# Reshaping a nanobody against a bacterial VapC toxin

The surface this nanobody covers is mostly helical, with exposed leucine, valine, alanine and phenylalanine side chains set among polar ones. It belongs to a bacterial VapC family toxin from a type II toxin-antitoxin system.

Target: MSSRLLLDTHVALWWFSANPRLNAESLEEIAQSECWLSAASVWEVAIKFKLGKLPITPTAFLVAANVGGFRLLNITPSHTIATADLPVFHSDPFDRLLLAQAKLEKLTLITADNTLLAYGKNVRCL

Starting nanobody: QVQLVESGGGSVQAGGSLRLSCAASGSISDFELVAWFRQAPGKGREGVAVIINKPIYADAVKGRFTISQDNAKNTLYLQMNSLKPEDTAMYYCAALDKSSGGARSLGYDDYLYWGQGTQVTVSS

A model of the two together, with the target as the first chain:
Amino acid sequence: MSSRLLLDTHVALWWFSANPRLNAESLEEIAQSECWLSAASVWEVAIKFKLGKLPITPTAFLVAANVGGFRLLNITPSHTIATADLPVFHSDPFDRLLLAQAKLEKLTLITADNTLLAYGKNVRCL
Amino acid sequence: QVQLVESGGGSVQAGGSLRLSCAASGSISDFELVAWFRQAPGKGREGVAVIINKPIYADAVKGRFTISQDNAKNTLYLQMNSLKPEDTAMYYCAALDKSSGGARSLGYDDYLYWGQGTQVTVSS
């Protein structure tokens, strides 16, 4: 049984760039899992690219995801409504949306932010 | 305007090798990415390999295919080894300008320059 993973934006960027923060075990797990990437992450990349904080364009981010075998997860009204049900922690809107999507779509959210572990068992920190 | 022209397709028996080439009309170093896609009959187009900083490969081709580029010749290559009947498809070269980022439509493939394709057929 393969895991069903939703990568947060930073983890996806690390995977595409072979960033050493992803060790060999994590790279192999991602390669062997059913991996998803949210449209919310594409939006975050677009914002950071426009601000000069990332060198990769949102289009290149999507091409990398497609070649890497990632499935794209659209944002639905149900996903956005579900963010209102999340416990009150001070998380940014992208994190809250990814958390809601992971819960509703029964995916494990993979993140580098250990503060998100408080949201439950469907969150794993690298 | 960028033009991409693929060559090197053909028919081979399973286990064989082919090397695809993609000649670009402009400088290949001006692209943010270069990639190979493929489309089998009755299926959607799927990514095979891409270079942005380092190569990324589809799971189905890892260890068998190698993407590379020769900037002096403005040419992208796909070395395909240990070919299987499942690799039968039309293979397309694609590229993205470094200056992209503006959206005019919802499909990301609308931002890519595409070649016309080269057929690869692998018989058992």

Numbering is sequential along each chain, with no antibody scheme. Every mutation is in the nanobody, and each design is compared with the baseline, the best design so far. All structures and effects on binding come from computation, not experiment.

## The helix from target Thr59 to Val67

The first mutation is Val50→Glu, in CDR2, where the valine rests on target Val63 and Val67. The variant's predicted affinity is far lower than the baseline's, and no reliable pose emerges. A charge probably sits badly against these hydrophobic residues.

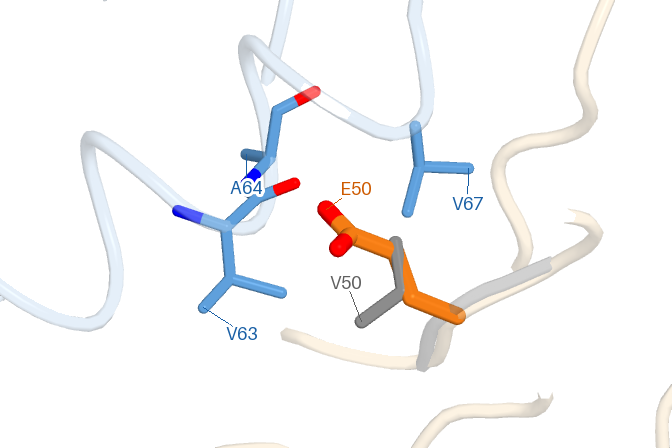
Val50→Glu overlaid on the earlier pose near target Val63, Ala64 and Val67, with the old side chain gray, the new one orange and the target blue. The close-ups each come from a single predicted structure, whose polar contacts are dashed; a bond that most other predictions lack is treated as absent in the text.

Val50→Asn is paired with Leu96→Trp, replacing that same valine and a CDR3 leucine lying against target Thr59 and Ala60. The pair hurts predicted binding badly and leaves the pose uncertain. Asparagine may be too polar, tryptophan too bulky, or both.

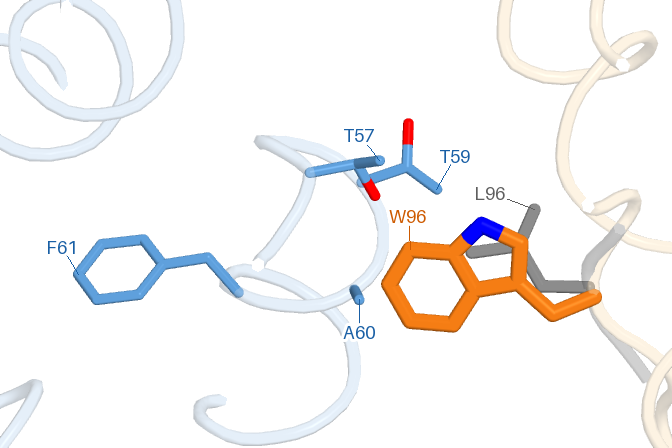
Leu96→Trp overlaid on the earlier pose near target Thr57, Thr59, Ala60 and Phe61.

Next come Glu32→Asp and Leu96→Gly. The CDR1 glutamate hydrogen-bonds to target Thr57, including its backbone, and touches Ala60 alongside the leucine. The model expects greatly diminished binding and cannot place the nanobody with confidence. Aspartate may fall short of the threonine, while glycine removes the leucine's packing.

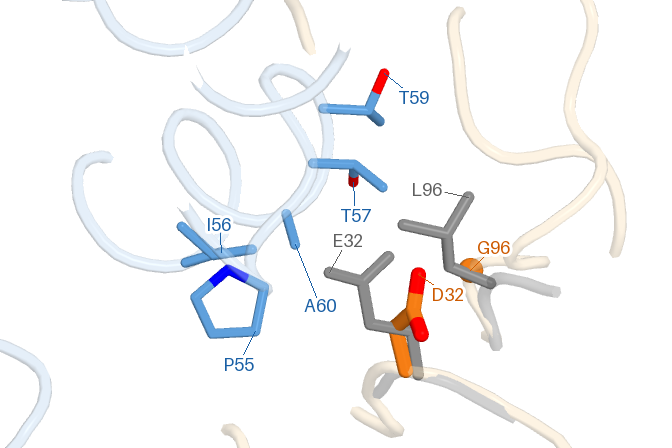
Glu32→Asp and Leu96→Gly overlaid on the earlier pose near target Thr57, Thr59 and Ala60.

Tyr108→Met replaces a CDR3 ring that lies across target Leu62, Val63 and Asn66 and hydrogen-bonds to the last. Predicted affinity is about the same. Methionine makes no lasting contact, so the tyrosine's interactions appear dispensable here.

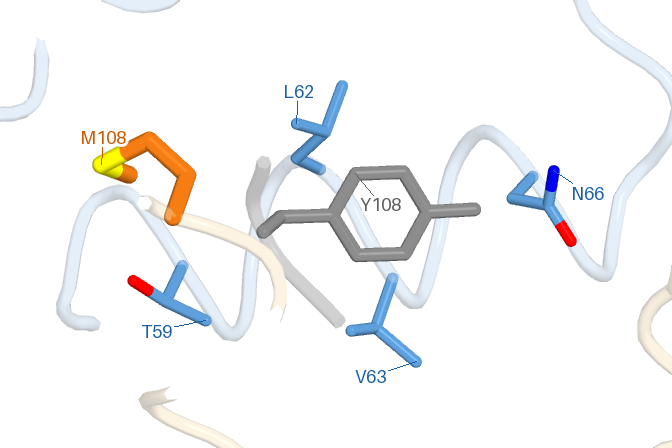
Tyr108→Met near target Leu62, Val63 and Asn66.

Tyr108→Phe changes the same ring, together with Tyr57→Asn at a CDR2 residue that grazes target Val67. Computed binding suffers severely, with no dependable pose. Since methionine is tolerated at 108, suspicion falls on the asparagine, though it is not tested alone.

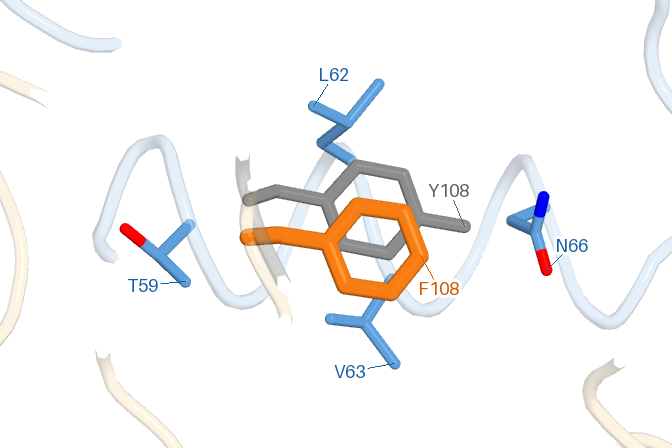
Tyr108→Phe near target Leu62, Val63 and Asn66.

## The CDR loops and the edges of the patch

Leu106→Ile alters a CDR3 residue with no steady hold on the target. The model expects essentially unaltered binding. Isoleucine makes no lasting contact either, as might be expected of so similar a side chain.

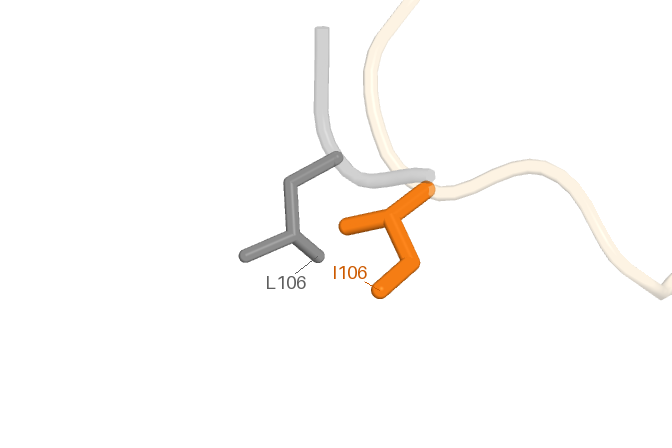
Leu106→Ile, with no target residue close enough to draw.

Leu33→Arg and Ile56→Leu change a CDR1 residue on target Ala60 and Val63 and a CDR2 residue on target Phe16 and Val67. Predicted affinity is far lower, and the pose is unresolved. A long, charged arginine on a hydrophobic patch is the likelier culprit.

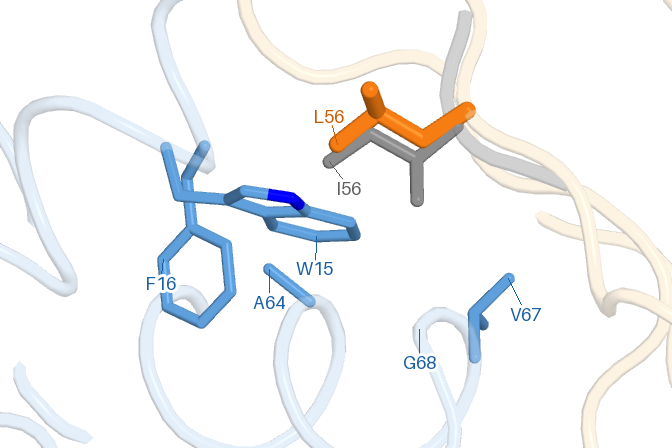
Ile56→Leu overlaid on the earlier pose near target Trp15, Phe16 and Val67.

Tyr57→Phe and Asp59→Ser alter CDR2 residues that only brush target Val67 and Ala31, respectively. Together they neither help nor hurt predicted binding appreciably. The pose shifts, bringing the phenylalanine onto target Leu13, Ser17 and Ile56, while the serine finds no steady partner. Nanobody Ile52, Ile56 and Leu112 lose contact with target Ala60, Phe16 and Val63, respectively, so gains and losses may cancel.

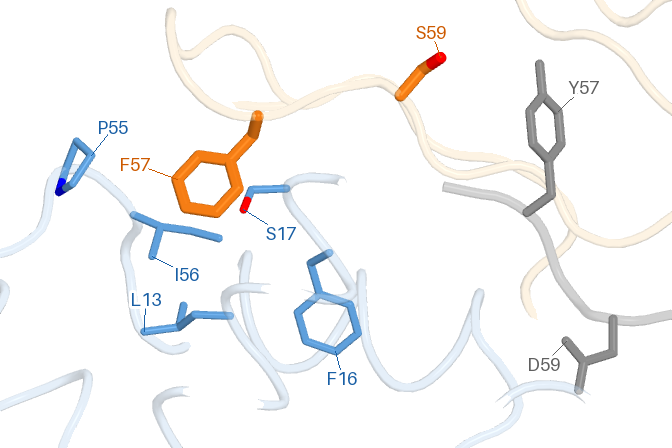
Tyr57→Phe and Asp59→Ser, with the old nanobody overlaid on the new pose near target Leu13, Ser17 and Ile56.

Asp109→Glu lengthens a CDR3 side chain with no persistent target contact. The model expects improved binding, and this design becomes the baseline. The glutamate has no steady partner either, but nanobody Lys54 now rests on target Ala18. Any benefit seems indirect, and the contacts do not show how it arises.

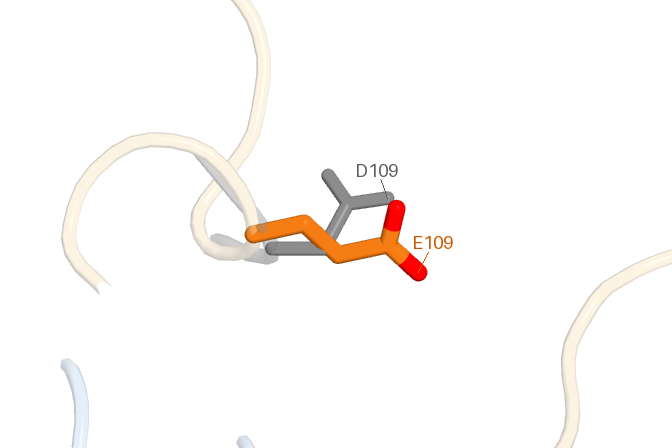
Asp109→Glu, with no target residue close enough to draw.

Lys54→Arg changes that CDR2 lysine on target Ala18, along with Gly107→Thr at a CDR3 position lacking steady contact. Predicted affinity is higher, and both mutations join the baseline. Arginine keeps the Ala18 contact and hydrogen-bonds to the backbone of target Trp15 and Phe16, while threonine gains no partner. Arginine's guanidinium group is well suited to backbone carbonyls, a plausible explanation, although the threonine may contribute.

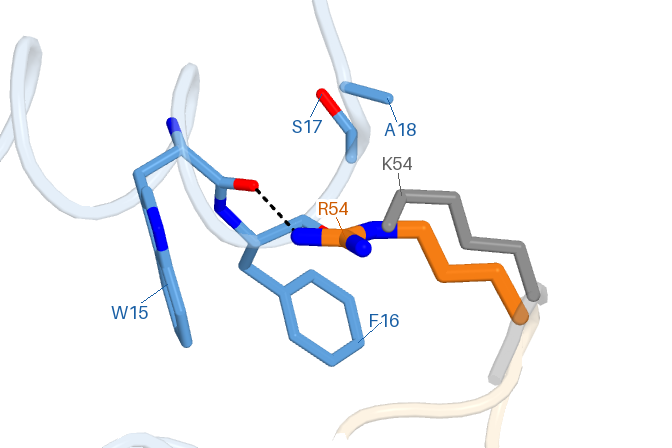
Lys54→Arg near target Trp15, Phe16, Ser17 and Ala18.

## Around target Leu62, Trp15 and Phe16

Tyr108→Glu replaces a ring that, in this baseline, lies on target Leu62 and Val63. The mutation hurts predicted binding. Glutamate only skims Leu62. Because methionine loses contact without penalty in an earlier design, the charge may matter more than the lost packing.

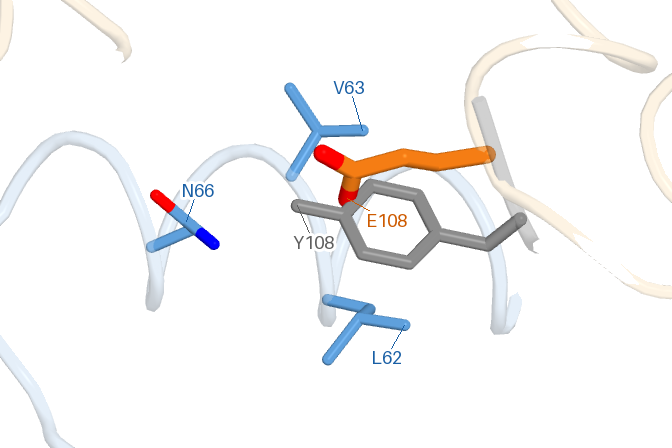
Tyr108→Glu near target Leu62, Val63 and Asn66.

Arg54→Lys and Tyr57→Phe replace the arginine bonded to the target backbone and a tyrosine grazing target Val67 and Gly68. The model expects sharply diminished binding. Lysine retains only the Ala18 contact, phenylalanine brushes Val67, and nanobody Ile56 loses target Trp15. The missing hydrogen bonds are a likely cause, but the effects of the two mutations cannot be separated.

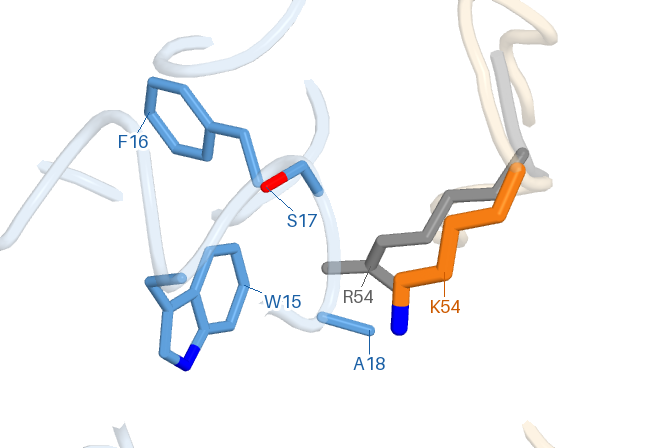
Arg54→Lys near target Trp15, Phe16, Ser17 and Ala18.

Ile56→Ala trims the side chain that spans target Trp15 and Val67. Predicted affinity is far lower. Alanine scarcely reaches Val67, and nanobody Arg54 loses its bond to the backbone of target Phe16. Bulk here probably both fills a hydrophobic gap and steadies the loop.

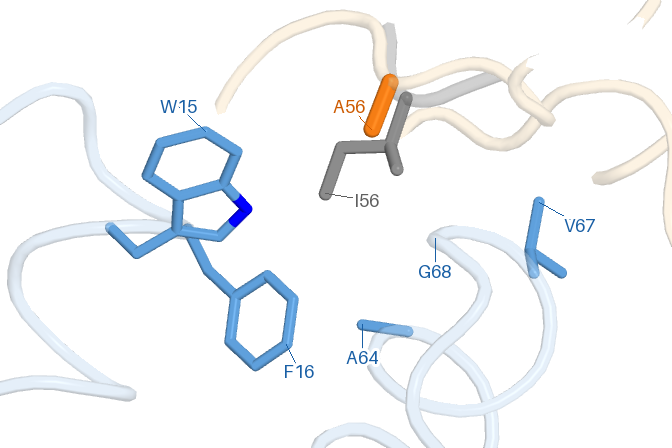
Ile56→Ala near target Trp15, Phe16 and Val67.

Tyr108→Ile again replaces the ring on target Leu62 and Val63. It makes little difference to computed binding, and the tyrosine stays. Isoleucine packs against target Thr59 and Leu62, while nanobody Ile52 picks up target Ile56. A hydrophobic side chain seems sufficient, even without a ring.

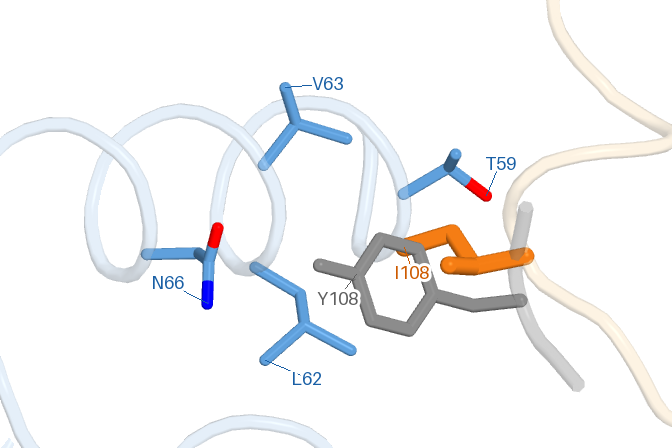
Tyr108→Ile near target Thr59, Leu62 and Val63.

Ile56→Leu returns with Tyr111→Glu, changing the isoleucine on target Trp15 and Val67 and a CDR3 tyrosine on target Thr59. The model expects roughly unaltered binding, so neither is kept. Leucine settles on target Phe16 and Ala64, glutamate packs against and hydrogen-bonds to Thr59, and nanobody Asn53 gains target Ser17. Leucine apparently supplies enough bulk, which adds to the suspicion of Leu33→Arg in the earlier pairing.

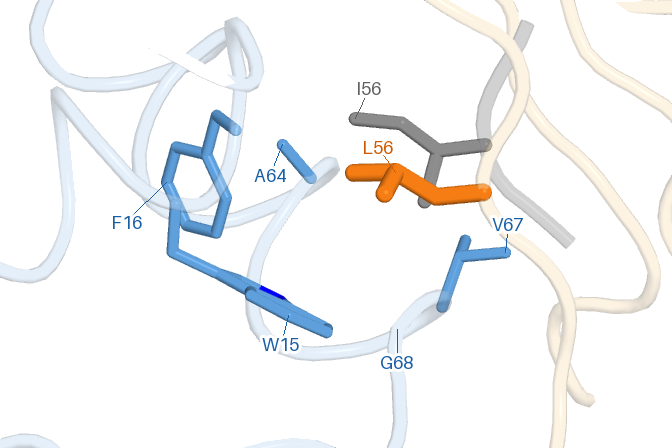
Ile56→Leu near target Trp15, Phe16, Ala64 and Val67.

## The CDR3 serines

Ser99→Pro and Ser105→Gly replace residues with no steady target contact. Predicted affinity is higher, and both are carried forward. Proline packs against target Phe49 and Thr57, while glycine makes no lasting contact. The proline ring may add nonpolar contact and stiffen the loop, though glycine's flexibility could also help.

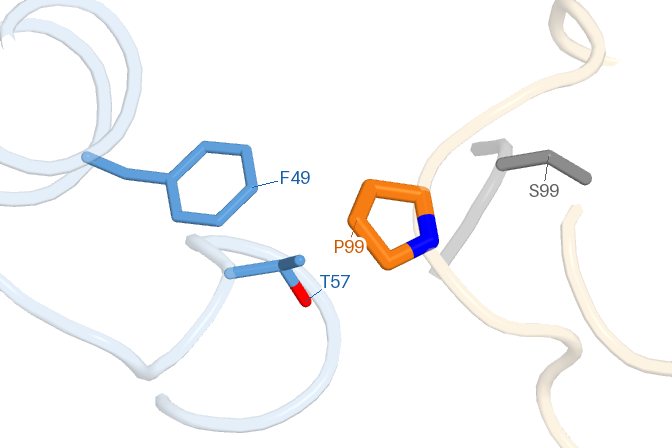
Ser99→Pro near target Phe49 and Thr57.

## The interface as a whole

The best design carries Lys54→Arg, Ser99→Pro, Ser105→Gly, Gly107→Thr and Asp109→Glu. It is predicted to bind far better than the starting nanobody, and its interface is modelled with confidence.

Final nanobody: QVQLVESGGGSVQAGGSLRLSCAASGSISDFELVAWFRQAPGKGREGVAVIINRPIYADAVKGRFTISQDNAKNTLYLQMNSLKPEDTAMYYCAALDKPSGGARGLTYEDYLYWGQGTQVTVSS

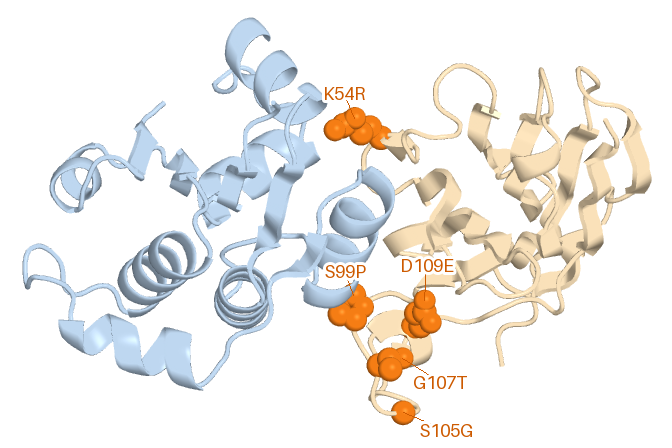
The final complex, with the target pale blue, the nanobody pale orange and the side chains that differ from the start as orange spheres.

The predictions favor a hydrophobic center, with nanobody Leu33, Val50, Ile52, Ile56 and Leu96 covering target Trp15, Phe16, Ala60, Val63 and Val67. Position 56 needs the bulk of isoleucine or perhaps leucine, while 108 accepts tyrosine, methionine or isoleucine.

Around that center, they favor nanobody Glu32 bonding to target Thr57, Arg54 reaching the backbone of target Trp15 and Phe16, and Pro99 against target Phe49, though each is varied only alongside another mutation. Glu109 is favored for reasons that remain unclear.

The clearest things to avoid are glutamate at nanobody positions 50 and 108 and alanine at 56. Paired mutations also caution against arginine at 33, asparagine at 50 or 57, and drastic size changes at 96.